# Editing a minibinder against a Paraglaciecola STAS/SEC14 domain-containing protein

This site on a STAS/SEC14 domain-containing protein from Paraglaciecola posed a problem of mixed chemistry. Methionine, leucine and phenylalanine side chains lay beside serine, charged residues and loops with exposed backbone, so a binder had to cover nonpolar surface while leaving polar groups with suitable partners.

Target sequence: MNMIKPLDDSPAHYKIRINERLIVVRTKGTWTLQTDMAYLSELGEAMHSMRGNTWAVLVDMRGWIVPETVSASPFKLKTQLDRRNQKLECWIVDDLEQGNALLPYFQASGIVPKRFLEPTEAIAYLHQVKFVDDKVSFEQINRFLEGD

Starting minibinder, 93 residues: EEEDEEEKEELEEVLQWLIRRLLRRRRRGGSRKVARQLEDILEENGVIVEEDDGRIYVWREDPSPDVLFNIAAELWELFMKLINNRDEDEEED

Predicted structure:
Amino acid sequence: MNMIKPLDDSPAHYKIRINERLIVVRTKGTWTLQTDMAYLSELGEAMHSMRGNTWAVLVDMRGWIVPETVSASPFKLKTQLDRRNQKLECWIVDDLEQGNALLPYFQASGIVPKRFLEPTEAIAYLHQVKFVDDKVSFEQINRFLEGD
Amino acid sequence: EEEDEEEKEELEEVLQWLIRRLLRRRRRGGSRKVARQLEDILEENGVIVEEDDGRIYVWREDPSPDVLFNIAAELWELFMKLINNRDEDEEED
Repeated sequence: MNMIKPLDDSPAHYKIRINERLIVVRTKGTWTLQTDMAYLSELGEAMHSMRGNTWAVLVDMRGWIVPETVSASPFKLKTQLDRRNQKLECWIVDDLEQGNALLPYFQASGIVPKRFLEPTEAIAYLHQVKFVDDKVSFEQINRFLEGD
Repeated sequence: EEEDEEEKEELEEVLQWLIRRLLRRRRRGGSRKVARQLEDILEENGVIVEEDDGRIYVWREDPSPDVLFNIAAELWELFMKLINNRDEDEEED
């Protein structure tokens, strides 16, 4: 699998799973530009695979640190993900300001990310709005987020 | 200035990653337009692709971080275009 190479001793990484109409993302650690670019590549492919349906994204970004040199990079500014048919963006966060640097990328799509401090709240909301259909999916998502 | 070496090393790793991914995306010959665009960018900037266990390029001169950055930016734009528009660009003349 070695798509990317960690730069430091910190286990900076991401993982992405598709659960029906929901893209589930876990990000953590201190990222480099290379990690961010690899992530955007894989996320873009996941979004492309969702064409033909409405879909949502859940990002658990607890413990995720994106240095300003990465978040303000001209590469990032030139990156556009195809969010057509995306209905929701939900974030599990360390605090209610986490992810602010990402908000400009959602303006064109009209999506306002919704923040949760706990995974169970986010998954329950996604169940309420029909992006998580049953208890098995709830447990699978929760296990995915907590696994390494 | 003293951070130039670290920045340059990071940009070189990004370039290696991008070139490797673009070469794989040239896959199955179905993306001839992409292969041409990749080769044009590399030639324009004096990059020679040599397949040598992940060692992929040779420079005429040791490039500055600005030069590396510009090349990486061009390759990134091509790569993201492929991800976002892959169905639209398939089999065009």

All structures and outcomes described here were computed, and none was tested at the bench. Each mutant was made from and compared with the parent, meaning the best design up to that point. Edits always refer to the binder.

Mutant 1. The edits were p.Leu18Gln in helix 1, and p.Trp76Leu and p.Glu77Ser in helix 3. Leu18 had touched target Met37, and Glu77 had formed a salt bridge with target Lys78. Trp76 had lain against target Met37, Leu40, Phe75 and Thr79, hydrogen bonding to Thr79 and the Phe75 backbone. Predicted affinity fell, and the parent was kept. No reliable binding arrangement emerged, so new contacts could not be assigned. Losing the large indole was a plausible cause, though it could not be separated from the other edits.

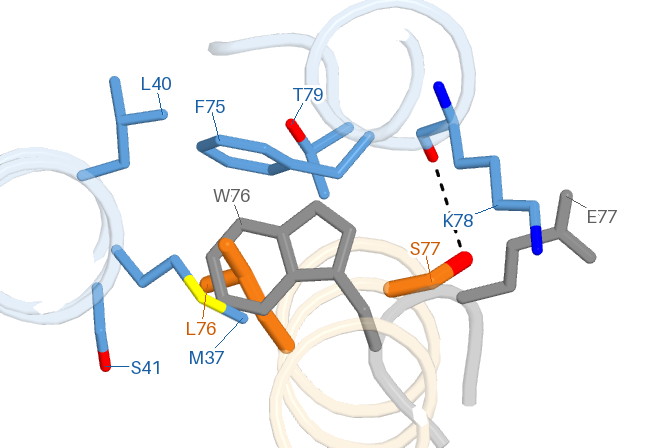
Edits p.Trp76Leu and p.Glu77Ser, with old side chains gray, new ones orange, and target Met37, Leu40, Phe75, Lys78 and Thr79 blue. Only one of the repeated predictions is pictured each time, with dashes for its possible hydrogen bonds; the text goes by what most predictions agree on, which may be fewer bonds.

Mutant 2. This combined p.Arg60Val in strand 2 with p.Ala72Val in helix 3. Arg60 had made no lasting contact, while Ala72 had touched target Phe75. The pair was predicted to strengthen binding and was carried forward. The binder shifted, and Val60 formed backbone hydrogen bonds with target Asn2 and rested against Ile4, while Val72 stayed on Phe75. Helix 1 gained contacts with target Ile4 and Leu7, although binder Leu18, Arg21 and Glu77 lost earlier ones. Valine favors strands and may have encouraged pairing with the target's N-terminal segment, but neither edit was tested alone.

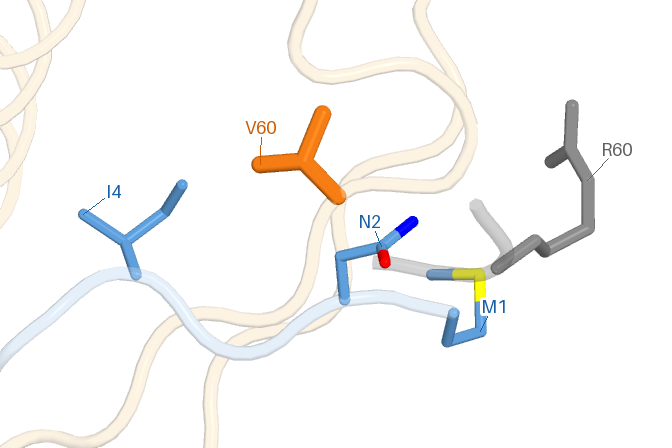
Edit p.Arg60Val near target Met1, Asn2 and Ile4, with the old binder superimposed on the new pose.

Mutant 3. The single edit was p.Asn84Gln in helix 3, where asparagine had hydrogen bonded to the backbone of target Gln80. The modelled interaction got stronger, making this the new parent. Gln84 kept that bond, added another to the backbone of target Asp82, and bonded through its own backbone to target His48. The extra methylene probably gave the amide better reach into the target loop.

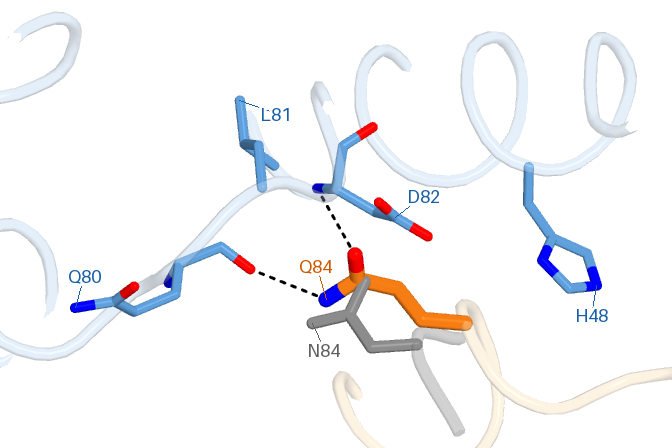
Edit p.Asn84Gln with target His48, Gln80, Leu81 and Asp82.

Mutant 4. In the loop after helix 3, p.Arg86Gly replaced a residue that had formed a salt bridge with target Glu45 and bonded through its backbone to target His48. Predicted affinity was about the same, and the parent stood. Gly86 only grazed His48, while binder Tyr57 gained contact with target Pro6. The salt bridge apparently contributed little, as is common for ion pairs exposed to water.

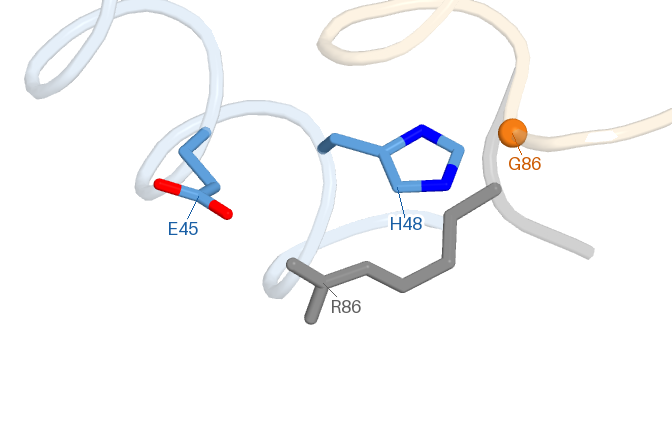
Edit p.Arg86Gly beside target Glu45 and His48.

Mutant 5. The edits were p.Arg25Leu in helix 1 and p.Ile83Val in helix 3. Both old residues had met target Glu45, Arg25 by a salt bridge and Ile83 by packing. The modelled interaction hardly changed, and neither edit was kept. Leu25 found no steady partner, and Val83 lay against target Ser41. These contacts with Glu45 also seemed dispensable.

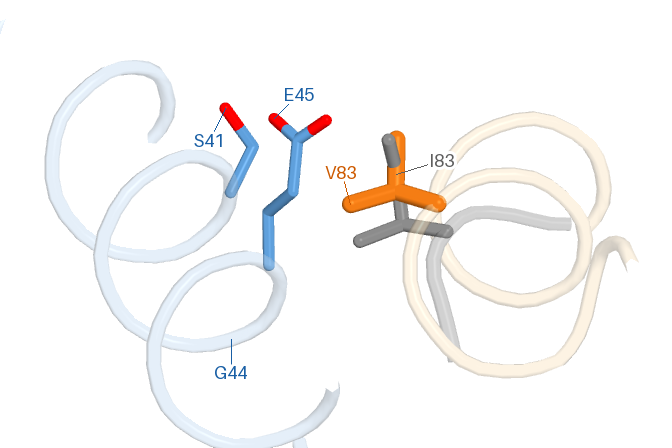
Edit p.Ile83Val with target Ser41, Gly44 and Glu45.

Mutant 6. This carried p.Glu10Ser in helix 1, p.Val58Gly in strand 2 and p.Glu61Phe in the following loop. Glu10 had brushed target Leu33, Val58 had packed and paired backbones with target Ile4, and Glu61 had touched target Met1 and bonded through its backbone to Asn2. The mutant was predicted to bind far more weakly and was dropped. Ser10 still brushed Leu33, but Gly58 and Phe61 were disengaged, and helix 1 lost contacts with target Ile4 and Leu7. Flexible glycine may have loosened the strand pairing, though the phenylalanine could also have contributed.

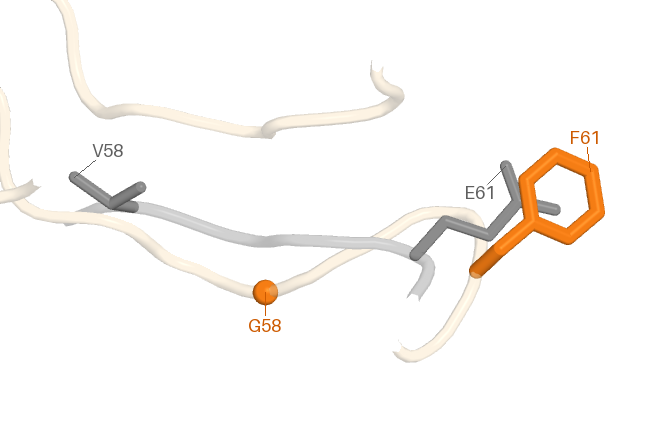
Edits p.Val58Gly and p.Glu61Phe, with the old binder superimposed on the new pose and no target residue near enough to draw.

Mutant 7. The edits were p.Arg20Lys in helix 1, p.Val60Glu in strand 2 and p.Gln84Phe in helix 3. Arg20 had touched target Leu7 and bonded to its backbone, Val60 had held target Asn2 and Ile4, and Gln84 had bonded to target His48, Gln80 and Asp82. Predicted affinity fell sharply, so the parent remained. Lys20 and Glu60 made no stable contacts, and helix 1 again lost packing against target Ile4 and Leu7. Phe84 lay against target Leu81 and Asp82 without hydrogen bonds. Placing a charge beside nonpolar Ile4 and removing the amide were both plausible costs.

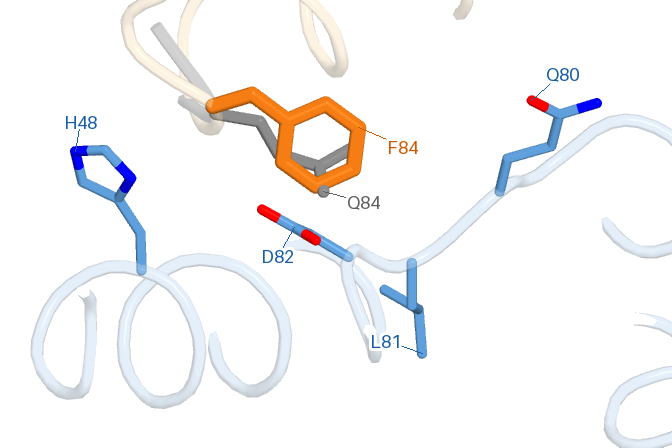
Edit p.Gln84Phe with target His48, Gln80, Leu81 and Asp82.

Mutant 8. Here p.Trp17Met and p.Leu18Ile in helix 1 accompanied p.Ala73Asp in helix 3. Trp17 had covered target Leu7, Gln34, Met37 and Ala38, Leu18 no longer had a steady partner, and Ala73 had grazed target Phe75. The set was predicted to stabilize the complex, and this mutant became the parent. Met17 kept the tryptophan's contacts except Leu7, Ile18 lightly touched Met37, and Asp73 met Phe75 and formed a salt bridge with target Lys78. Binder Gln16 gained hydrogen bonds to the target backbone at Lys5 and Leu7, while binder Trp76 lost some packing. The new ion pair or a better seating of helix 1 could have explained the gain, but their shares were unresolved.

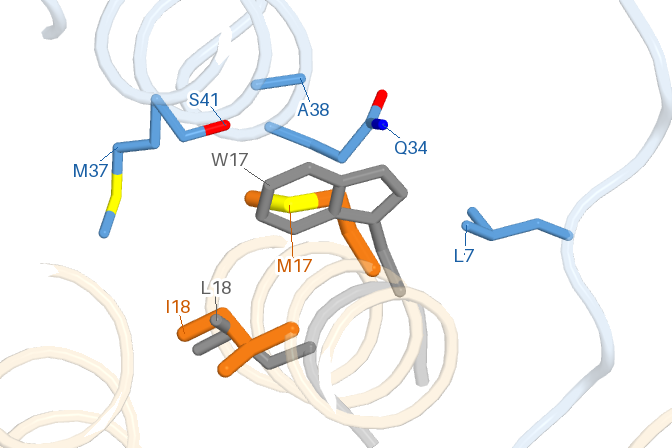
Edits p.Trp17Met and p.Leu18Ile with target Leu7, Gln34, Met37, Ala38 and Ser41.

Mutant 9. In strand 2, p.Ile56Val shortened a residue with no regular target contact. Predicted binding was essentially unchanged, and the edit was left behind. Val56 was likewise clear of the target, and exchanging one beta-branched residue for another probably preserved the strand.

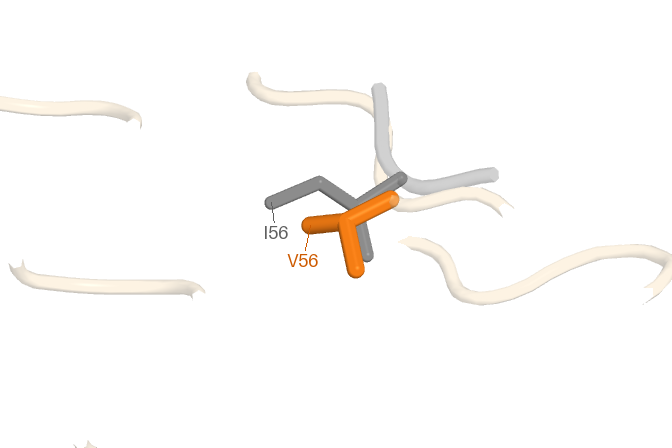
Edit p.Ile56Val, with no target residue close enough to draw.

Mutant 10. The edits were p.Arg28Met in helix 1 and p.Asp89Gln in helix 4, whose old residues had skimmed target Glu45 and Arg51, respectively. Predicted affinity stayed roughly level, and the parent was retained. Neither new residue held the target, and some helix 3 contacts rearranged. Both charges seemed too peripheral to matter much.

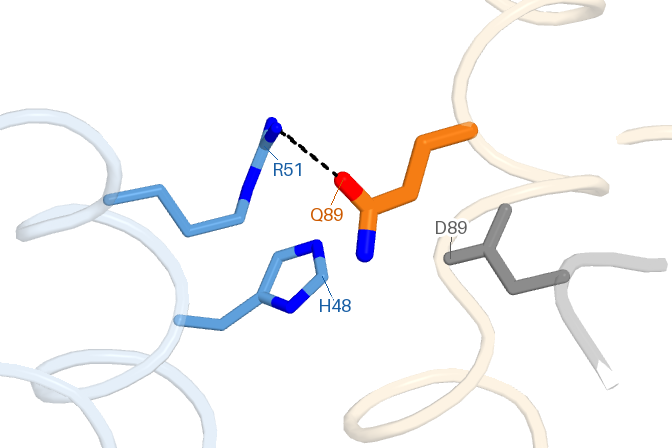
Edit p.Asp89Gln near target His48 and Arg51, with the old binder superimposed on the new pose.

Mutant 11. This paired p.Arg21Tyr in helix 1 with p.Gln84Asp in helix 3. Arg21 had hydrogen bonded to target Tyr14, Ser41 and the Ala38 backbone, and formed a salt bridge with Glu42. Gln84 had bonded to the backbone of target Gln80 and touched Leu81. The modelled interaction got much weaker, and both edits were discarded. Tyr21 merely rested on Ser41, while Asp84 bonded to the backbone of target Asp82 but sat near its negative charge. The lost polar network and the charge repulsion were each likely penalties.

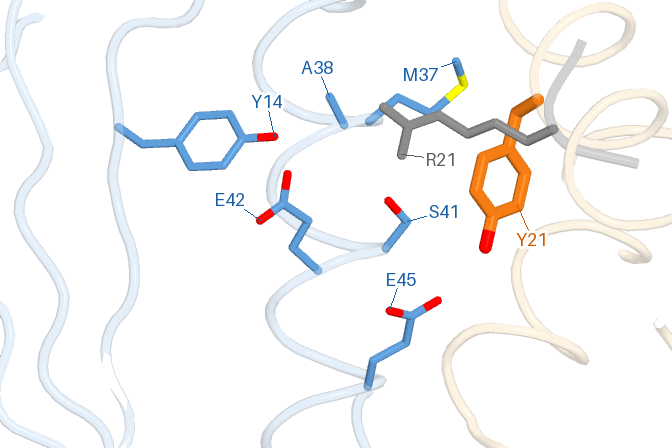
Edit p.Arg21Tyr with target Tyr14, Met37, Ala38, Ser41, Glu42 and Glu45.

Mutant 12. The edits were p.Arg28Lys in helix 1, p.Ile56Val in strand 2 and p.Asp87Glu in helix 4. Arg28 had grazed target Glu45, and the others had no steady partners. Little changed in predicted binding, so the parent stayed. Of the new residues, only Glu87 reached the target, faintly, at Arg51. Similar chemistry at marginal positions probably explained the tolerance.

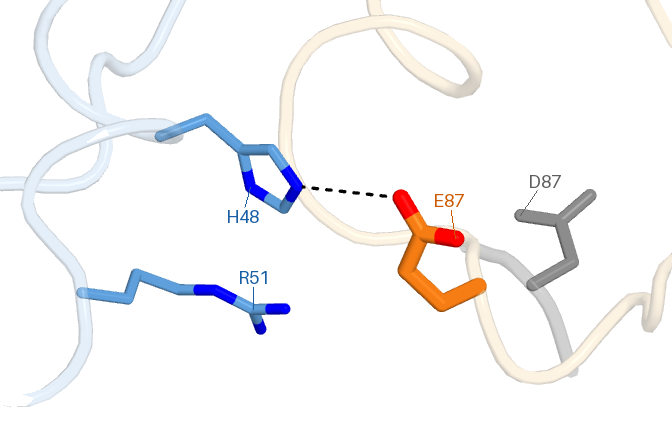
Edit p.Asp87Glu near target His48 and Arg51, with the old binder superimposed on the new pose.

Mutant 13. In strand 1, p.Val47Ala trimmed a residue that had not engaged the target. The mutant was predicted to bind about as tightly and was not adopted. Ala47 also lacked a partner, and binder Gln16 moved a hydrogen bond from the backbone of target Leu7 to that of Ile4. The valine's bulk appeared unnecessary for the interface.

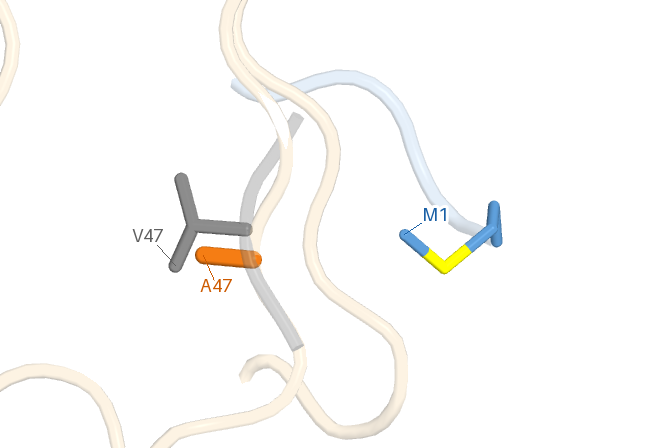
Edit p.Val47Ala with target Met1.

Mutant 14. Both p.Gln16Val and p.Arg21Lys lay in helix 1. Gln16 had touched target Ile4, Pro6 and Leu7 and bonded to the Lys5 and Leu7 backbones, while Arg21 had held its network around target Ser41 and Glu42. Predicted affinity held about steady, and the parent was kept. Val16 retained nonpolar contact with Ile4 and Leu7, and Lys21 preserved the Ser41 hydrogen bond and Glu42 salt bridge. Lysine seemed to supply the useful part of arginine's chemistry, which tyrosine had lacked.

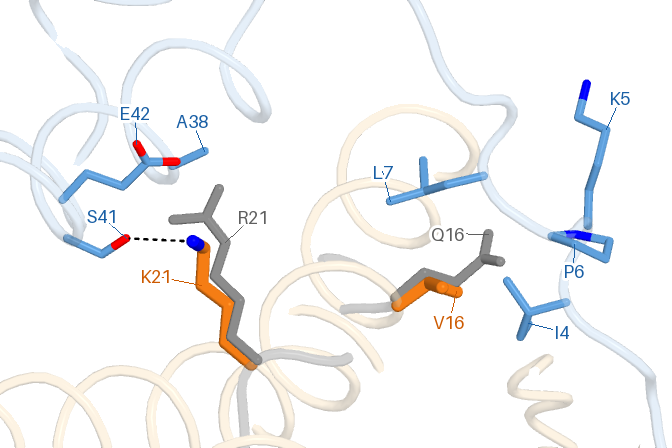
Edits p.Arg21Lys and p.Gln16Val with target Ile4, Lys5, Pro6, Leu7, Ala38, Ser41 and Glu42.

Mutant 15. The edit p.Arg55Lys changed a strand 2 residue with no persistent target contact. The modelled interaction was much the same, and the edit was not retained. Lys55 kept the charge and also stayed off the target, which probably accounted for the result.

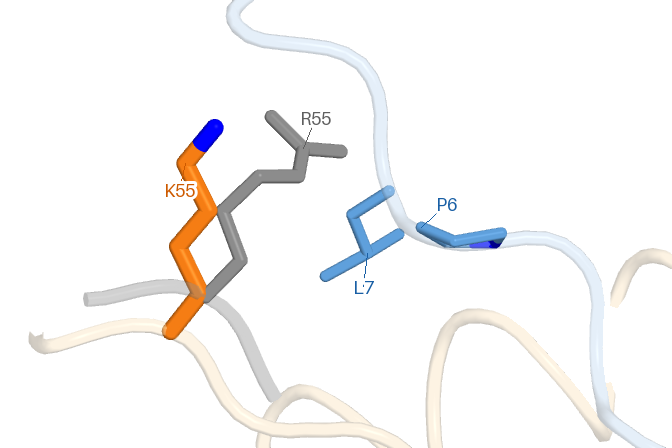
Edit p.Arg55Lys with target Pro6 and Leu7.

The best design overall was mutant 8, carrying p.Trp17Met, p.Leu18Ile, p.Arg60Val, p.Ala72Val, p.Ala73Asp and p.Asn84Gln. It was predicted to bind far more tightly than the starting design, through a confidently modelled interface.

Final sequence: EEEDEEEKEELEEVLQMIIRRLLRRRRRGGSRKVARQLEDILEENGVIVEEDDGRIYVWVEDPSPDVLFNIVDELWELFMKLIQNRDEDEEED

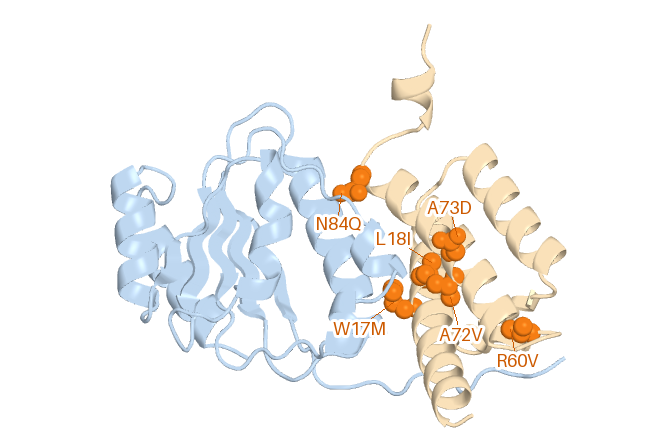
The whole final complex, with the target pale blue, the binder pale orange and side chains that differ from the start as orange spheres.

The predictions favored a binder that paired a strand with the target's N-terminal segment and covered its nonpolar patch with helices. Binder Val58 and Val60 provided strand-forming, nonpolar residues against target Asn2 and Ile4. Binder Val14, Met17 and Trp76 surrounded target Met37, while binder Phe69 and Val72 covered target Phe75. The favored polar residues were arginine or lysine at binder position 21, facing target Ser41 and Glu42, and glutamine at 84, reaching the target Gln80 backbone. Aspartate at 73, facing target Lys78, may also have helped, though only the glutamine's benefit was isolated.

The predictions disfavored combinations that put glycine or glutamate at binder positions 58 and 60, respectively, shrank Trp76, removed the charge at 21, or placed phenylalanine or aspartate at 84. They were largely indifferent to the edits tried at peripheral charges near target Glu45 and Arg51 and at strand positions away from the target.